Side-chain changes in a minibinder against a bacterial Wzt C-terminal domain-containing protein

The target was a Wzt C-terminal domain-containing protein from bacteria.

Target sequence: MNIQVAVVCDAAADYSGKLNILGAFDTIFASSFPATHPQCAVALRLVFQRIEEGSHKLRMNFVDADGRFVMPSIDIPVDVVFPNDASDLVRNFIFNIQQLKFDSPGQYAIDIALDGRHEASILLRVQQQSGPRILPS

Starting binder sequence: NEQGLVINFNDGHGEDQEEANIQNLLRFVLVALRYVAEAIERGEYEEAVFYLEIAIEFLEEILERVKDEEEREEIEFLYEIVLELYEEYAGQ

This is the structural model for those sequences.
């Protein structure tokens, strides 16, 4: 199995077999902590080989720099069934996460595993932004 | 705070995922509409029209798939609002 896409974004949707990603990002800014992020999505595009047809377990762990869980571990059963004689099968997966809480600024990671094997780490930085925001326009 | 945390998984595979797919399309529309509002605030009307066109396309897909009449009526109301916004800004 190979991961072609692994991102955190504002929204994702599967539309006509295409993975649509809106606002992929690597940094969240907050003025104070604990901070709550109202909505984000984790979007995955996995490519399976024919020999991998069958039952799998997809795991997502969201951790801080100390390895502490930001949210409960997510374990999802996935059945890979090839609809034709192709050698490869693409599967898109979307996790919508609402009201995600960060206790402190720092480096975070979203770790993706298949069948207990680590496959990807999505890095996310949470930064404190203090005072009035002044943006170049 | 575990009271607020919500996690929804969707793989788009199988008929029992149809409502989850519709909800993902709707979330995508709502985020696109937030981008419209932000672009209008900056005076970036071409950007606003771009996201309005995406929202229209996705709302049309939702309307083709939604089966519940009350849900359809809610989506049709949103669709009419988005079309009015599109007409307002597309002539900029």
């Amino acid at each position: 199995m190979n991961i072609q896409v692994a991102v955190v974004c504002d929204a994702a949707a599967d539309y006509s077999g295409k993975l649509n990603i809106l606002g992929a990002f690597d940094t969240i800014f907050a003025s104070s902590f604990p901070a709550t992020h109202p909505q984000c999505a984790v979007a995955l595009r996995l490519v399976f080989q024919r020999i991998e047809e069958g039952s799998h377990k997809l795991r997502m762990n969201f951790v801080d720099a100390d390895g502490r869980f930001v949210m409960p571990s997510i374990d999802i059963p996935v059945d890979v069934v090839f609809p034709n004689d192709a050698s490869d099968l693409v599967r898109n997966f979307i996790f919508n996460i609402q009201q995600l809480k960060f206790d402190s600024p720092g480096q975070y990671a979203i770790d993706i595993a298949l069948d207990g094997r680590h496959e990807a780490s999505i890095l996310l930085r949470v930064q404190q932004q203090s005072g009035p925001r002044i943006l170049p326009s | 705070n575990e009271q607020g945390l919500v996690i929804n998984f969707n793989d788009g595979h199988g008929e029992d995922q149809e409502e989850a797919n519709i909800q993902n399309l709707l979330r995508f529309v709502l985020v696109a509409l937030r981008y419209v509002a932000e672009a209008i605030e900056r005076g970036e009307y071409e950007e606003a029209v771009f996201y309005l066109e995406i929202a229209i396309e996705f709302l049309e897909e939702i309307l083709e798939r939604v089966k519940d009449e009350e849900e359809r009526e809610e989506i049709e109301f949103l669709y009419e609002i988005v079309l009015e916004l599109y007409e307002e800004y597309a002539g900029q």

All structures and binding outcomes described here were predicted by computation, and none was measured in an assay.

1. The F28→V mutant was predicted to bind the target about as well as the starting design, which remained the parent sequence (the best design so far). In the binder's first helix, F28 spread its ring over target residues A11, A12, A13, N20, I21 and L22. The much smaller valine reached only A11 and A12. Giving up that much packing usually carries a cost, so the contacts did not explain the tolerance.

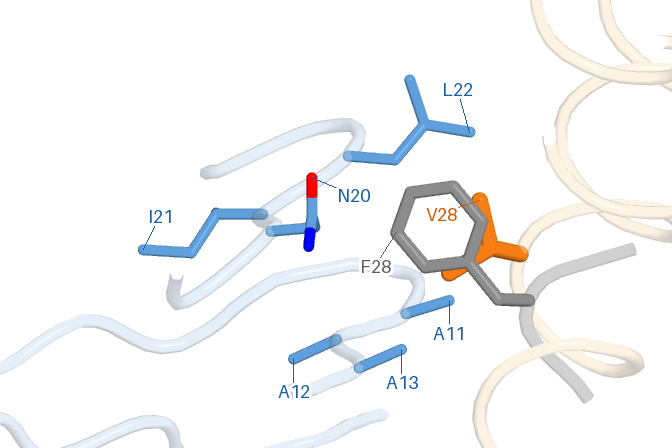
F28→V near target residues A11, A12, A13, N20, I21 and L22, with the old side chain in gray, the new one in orange and the target's residues in blue. These views use one predicted model apiece and draw its polar contacts as dashes; the text goes by what most predictions agree on, which may be fewer bonds.

2. With R27→N, the binder's engagement with the target was expected to be preserved. R27, also in the first helix, rested against target N96, whereas asparagine formed a hydrogen bond with it, a natural pairing for amides. Elsewhere, binder H13 gained a hydrogen bond to target R91 and binder Y35 settled against target D10, while binder N24 lost its packing with target A13. These exchanges apparently balanced out, and the change was not kept.

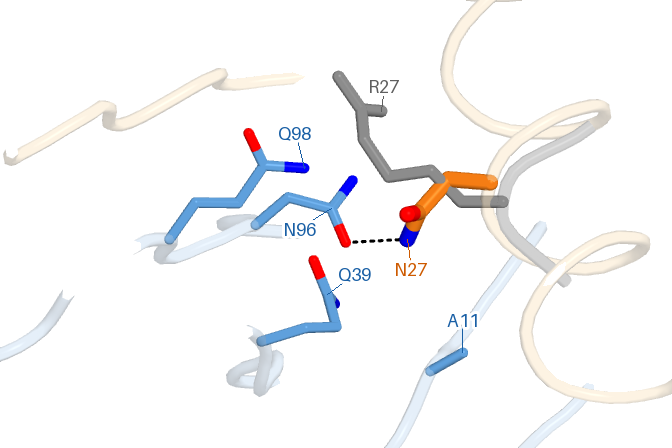
R27→N with target residues A11, Q39, N96 and Q98.

3. The G12→P variant, built from the parent sequence, was predicted to be the stronger binder. G12, in the loop after the binder's strand, had no lasting contact with the target, whereas proline lay against target D14. Binder H13 also gained a hydrogen bond to D14, and binder F9 extended its hydrophobic contacts to target L58 and V78. Glycine leaves a backbone flexible and proline restricts it, so the change may have held the loop and strand in a shape that suited the target. This variant became the parent sequence.

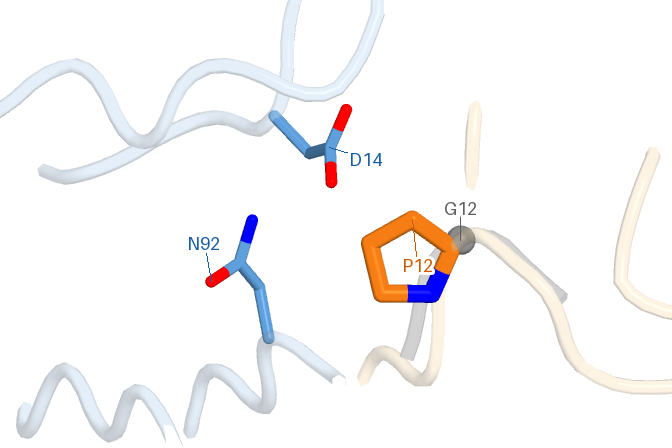
G12→P with target residues D14 and N92.

4. In the predictions, N10→V appeared to be neutral. Binder N10 sat in the strand and made a backbone hydrogen bond with the backbone of target I94, as did valine. Strands pair through main-chain atoms, which probably explained why a polar side chain could give way to a nonpolar one. Binder N24 lost its contact with target I94 at no evident cost. The parent sequence kept N10.

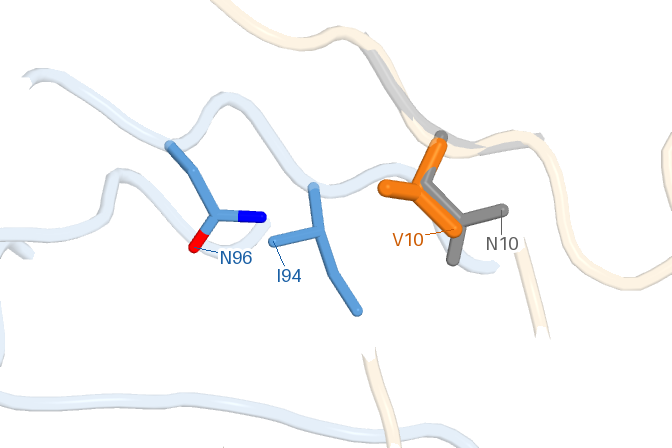
N10→V with target residues I94 and N96.

5. The V6→G mutant was expected to bind much as the parent sequence did. This position in the binder's strand was hydrogen bonded to target Q98, backbone to backbone, both before and after the change. Glycine generally favors strands less than valine does, yet the pairing survived, suggesting that the side chain added little here. The change was not carried forward.

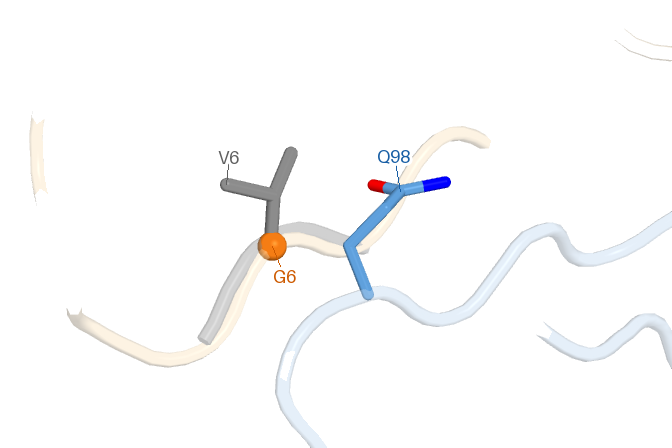
V6→G with target residue Q98.

6. When the binder took on N8→T, its modelled engagement with the target was preserved. Threonine, whose branched side chain suits a strand, retained the main-chain hydrogen bond that N8 made with target N96. Farther away, binder Y51 lost contact with target L22. As at binder positions 6 and 10, the backbone seemed to matter more than the side chain, and the parent sequence stayed as it was.

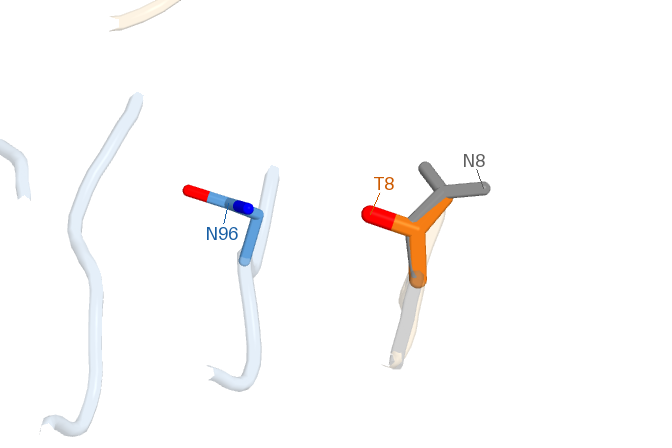
N8→T with target residue N96.

7. The I7→V variant was computed to be neither a stronger nor a weaker binder than the parent sequence. From the binder's strand, I7 nestled against the hydrophobic target residues M71 and I74. Valine kept those contacts and also met target I97, while binder Y35 gained a hydrogen bond to the backbone of target G23. A slightly smaller nonpolar side chain seemed to serve this patch equally well. I7 was retained.

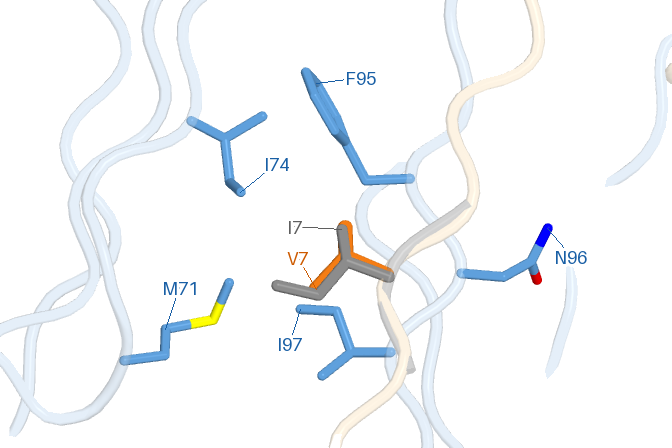
I7→V with target residues M71, I74, F95, N96 and I97.

8. According to the calculations, I75→V appeared to leave binding unchanged. This position lay in the binder's third helix, and neither isoleucine nor valine made a persistent contact with the target. A conservative change away from the interface presumably had little means of affecting it, and it was not adopted.

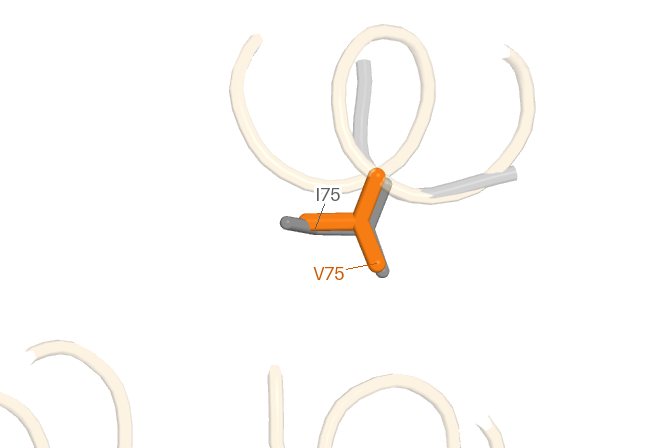
I75→V in the binder, with no target residue near enough to be drawn.

9. The Q3→V mutant was predicted to bind about as avidly as the parent sequence. Near the binder's N-terminus, Q3 lay against target K101 and formed a hydrogen bond with it. Valine, which has no polar side-chain group, held no stable contact with the target. Polar contacts at the edge of an interface compete with water, which may be why this one was dispensable. The parent sequence kept Q3.

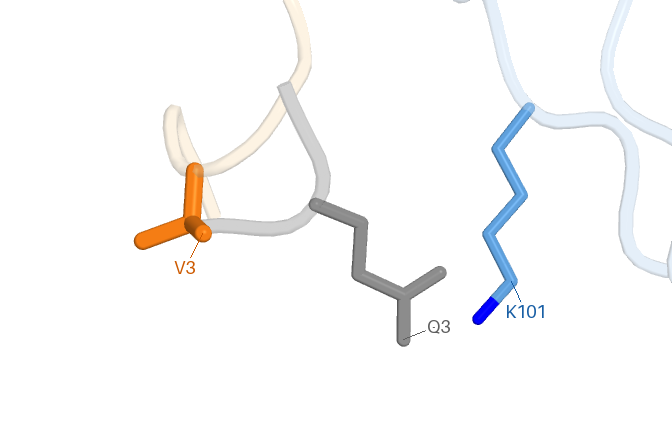
Q3→V with target residue K101.

10. With R27→A, engagement with the target was expected to hold steady. The binder's long arginine had leaned on target N96, whereas alanine only grazed target A11 and N96, and binder N24 lost its packing against target I94. Together with step 2, this suggested that position 27 contributed little, since arginine, asparagine and alanine were all tolerated. The change was set aside.

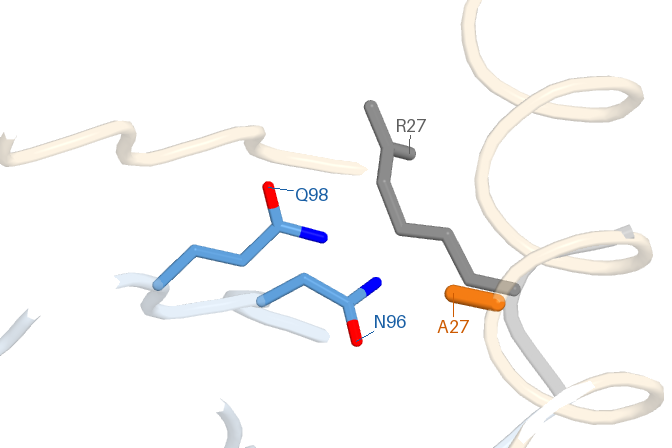
R27→A with target residues N96 and Q98.

11. The Y35→E variant was predicted to be a weaker binder than the parent sequence. In the binder's first helix, Y35 both formed a hydrogen bond with target D10 and packed against target L22. Glutamate did neither and placed a negative charge close to that of D10. Binder N24 also lost contact with target I94, but that loss had been tolerated in steps 4 and 10. The likelier causes were charge repulsion and the missing tyrosine contacts, which this change could not separate. Y35 stayed.

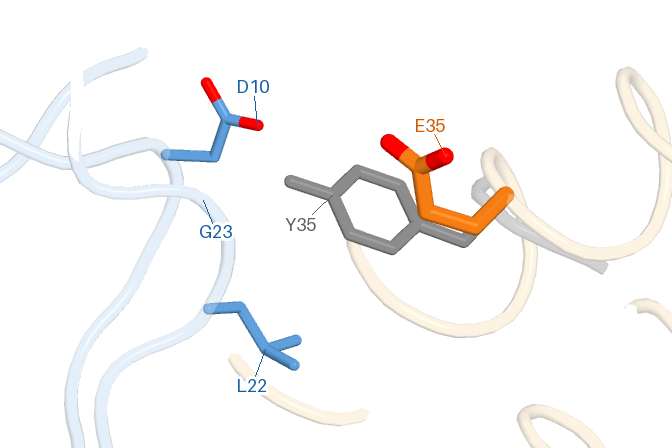
Y35→E with target residues D10, L22 and G23.

12. In the modelling, L5→P appeared to be neutral for binding. L5, in the loop leading into the binder's strand, touched target M71 and L100. Proline kept only M71, while binder I7 picked up target I97. The region thus remained in nonpolar contact with the target, and the gain may have offset the loss. The parent sequence was unchanged.

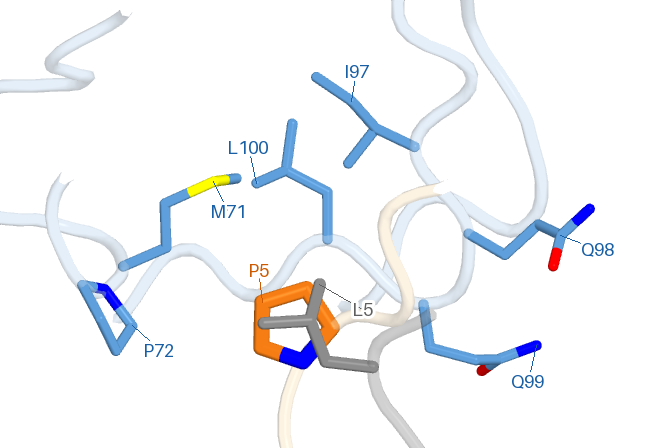
L5→P with target residues M71, P72, I97, Q98, Q99 and L100.

13. The Q3→M mutant was expected to bind the target about as well as the parent sequence. Methionine is similar to glutamine in length but lacks its amide, and both the hydrogen bond and the packing with target K101 disappeared, with no stable contact in their place. This agreed with step 9 in suggesting that the binder did not depend on K101. The change was not kept.

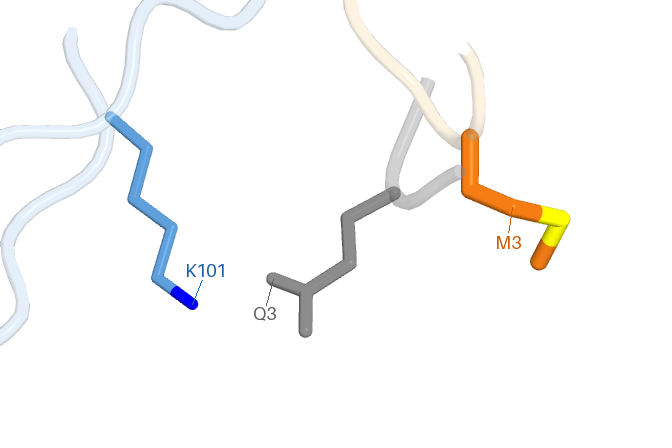
Q3→M with target residue K101.

14. When the binder took on I7→L, its predicted engagement with the target was maintained. Leucine preserved the contacts with target M71 and I74 and added target I97, as valine had, while binder Y51 came away from target L22. The patch appeared indifferent to the exact branching of an aliphatic side chain, although no polar residue was tried there. I7 again remained in the parent sequence.

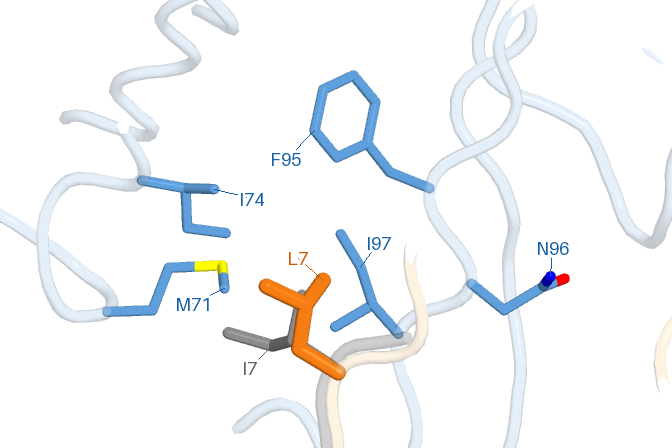
I7→L with target residues M71, I74, F95, N96 and I97.

15. The L25→N variant, built from the parent sequence, was computed to be the stronger binder. At this position in the binder's first helix, leucine and asparagine alike only brushed target A13 and D14, so direct contacts did not explain the gain. Elsewhere, binder H13 now packed against target D14, and binder Y35 formed a hydrogen bond with the backbone of target G23. That bond had also appeared in step 7 without benefit, so it was unlikely to be the whole reason. A polar amide may have suited the surroundings of the charged D14 better than leucine did, letting the nearby loop settle. N25 joined P12 in the new parent sequence.

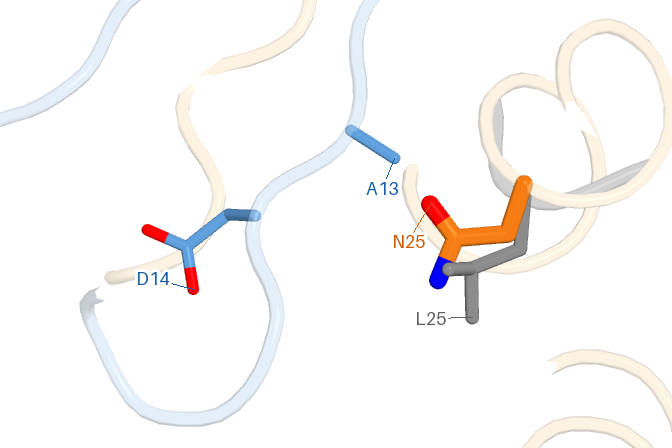
L25→N with target residues A13 and D14.

16. By the predictions, E57→D appeared to make little difference to binding. E57, in the binder's second helix, lay along target Y15 and formed a hydrogen bond with it. Aspartate has the same charge but is shorter by a methylene group, and it scarcely reached Y15. Meanwhile, binder Y35 gained packing against target D10. Either this compensated or the E57 contact was worth little, and the change was not adopted.

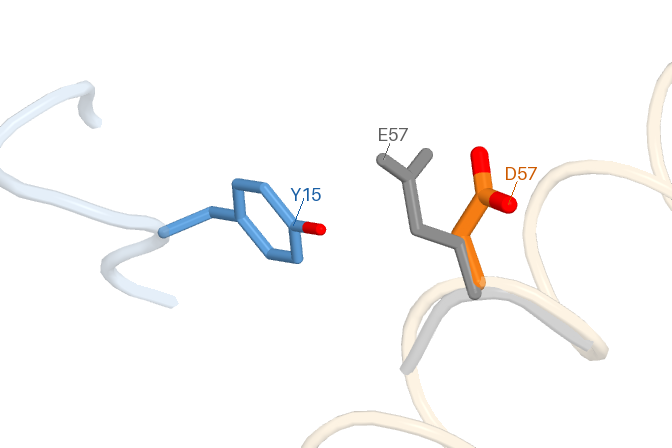
E57→D with target residue Y15.

17. The F28→V mutant, now made from the parent sequence carrying P12 and N25, was predicted to bind less avidly than that parent. Binder F28 covered target A11, A12, A13, N20 and L22, whereas valine reached only the alanines. Binder Y35 also lost its hydrogen bond to the backbone of target G23, and binder F58 lost its packing with target A13. Neither of those contacts was present in the starting design, where the same change had been neutral. The ring may therefore have come to support neighboring interactions, an example of how a change's effect can depend on the rest of the sequence. F28 was retained.

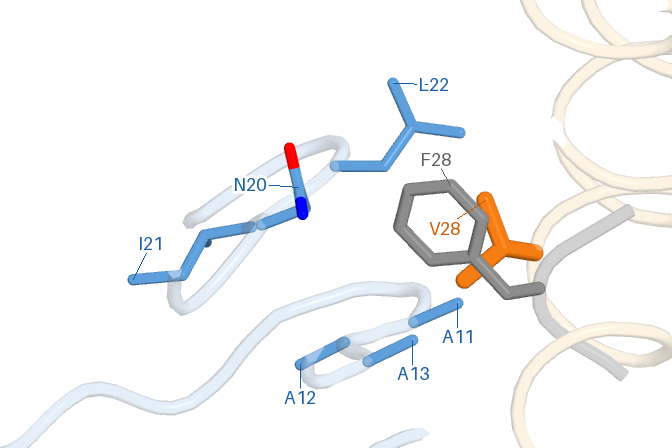
F28→V with target residues A11, A12, A13, N20, I21 and L22.

The best design overall came from step 15. It carried G12→P and L25→N and was predicted to bind better than the starting design.

Final binder sequence: NEQGLVINFNDPHGEDQEEANIQNNLRFVLVALRYVAEAIERGEYEEAVFYLEIAIEFLEEILERVKDEEEREEIEFLYEIVLELYEEYAGQ

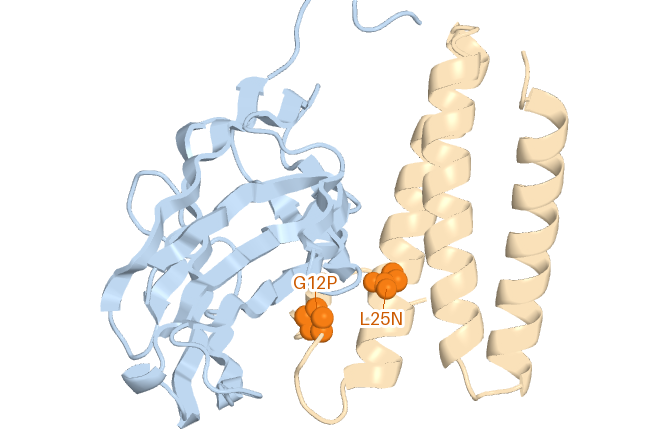
The whole final complex, with the target in pale blue, the binder in pale orange and the side chains that differ from the start as orange spheres.

The predictions favored a binder that paired a strand with the target's own and laid helices over the adjoining surface. Binder positions 6, 8 and 10 bonded to the backbone of target Q98, N96 and I94, respectively, and each tolerated the substitution tried. The positions between them supplied hydrophobic packing. Isoleucine, valine or leucine served at position 7 against target M71 and I74, while the aromatic F9, which was never varied, lay against target L58, I76, V78, F93 and F95.

Near target D14, the predictions favored proline over glycine at binder position 12 and asparagine over leucine at position 25. Along the first helix of the final design, they favored a large aromatic side chain at position 28, spanning target A11 to A13, N20 and L22, and a tyrosine at position 35 that could both hydrogen bond to target D10 and cover L22. Salt bridges from binder D11 to target R91 and from binder R34 to target D10 were also modelled, though never tested by a change. Binder positions 3, 5, 27 and 57 were permissive toward the residues tried. The changes to avoid were an acidic residue at position 35, beside target D10, and a small side chain at position 28 once P12 and N25 were in place.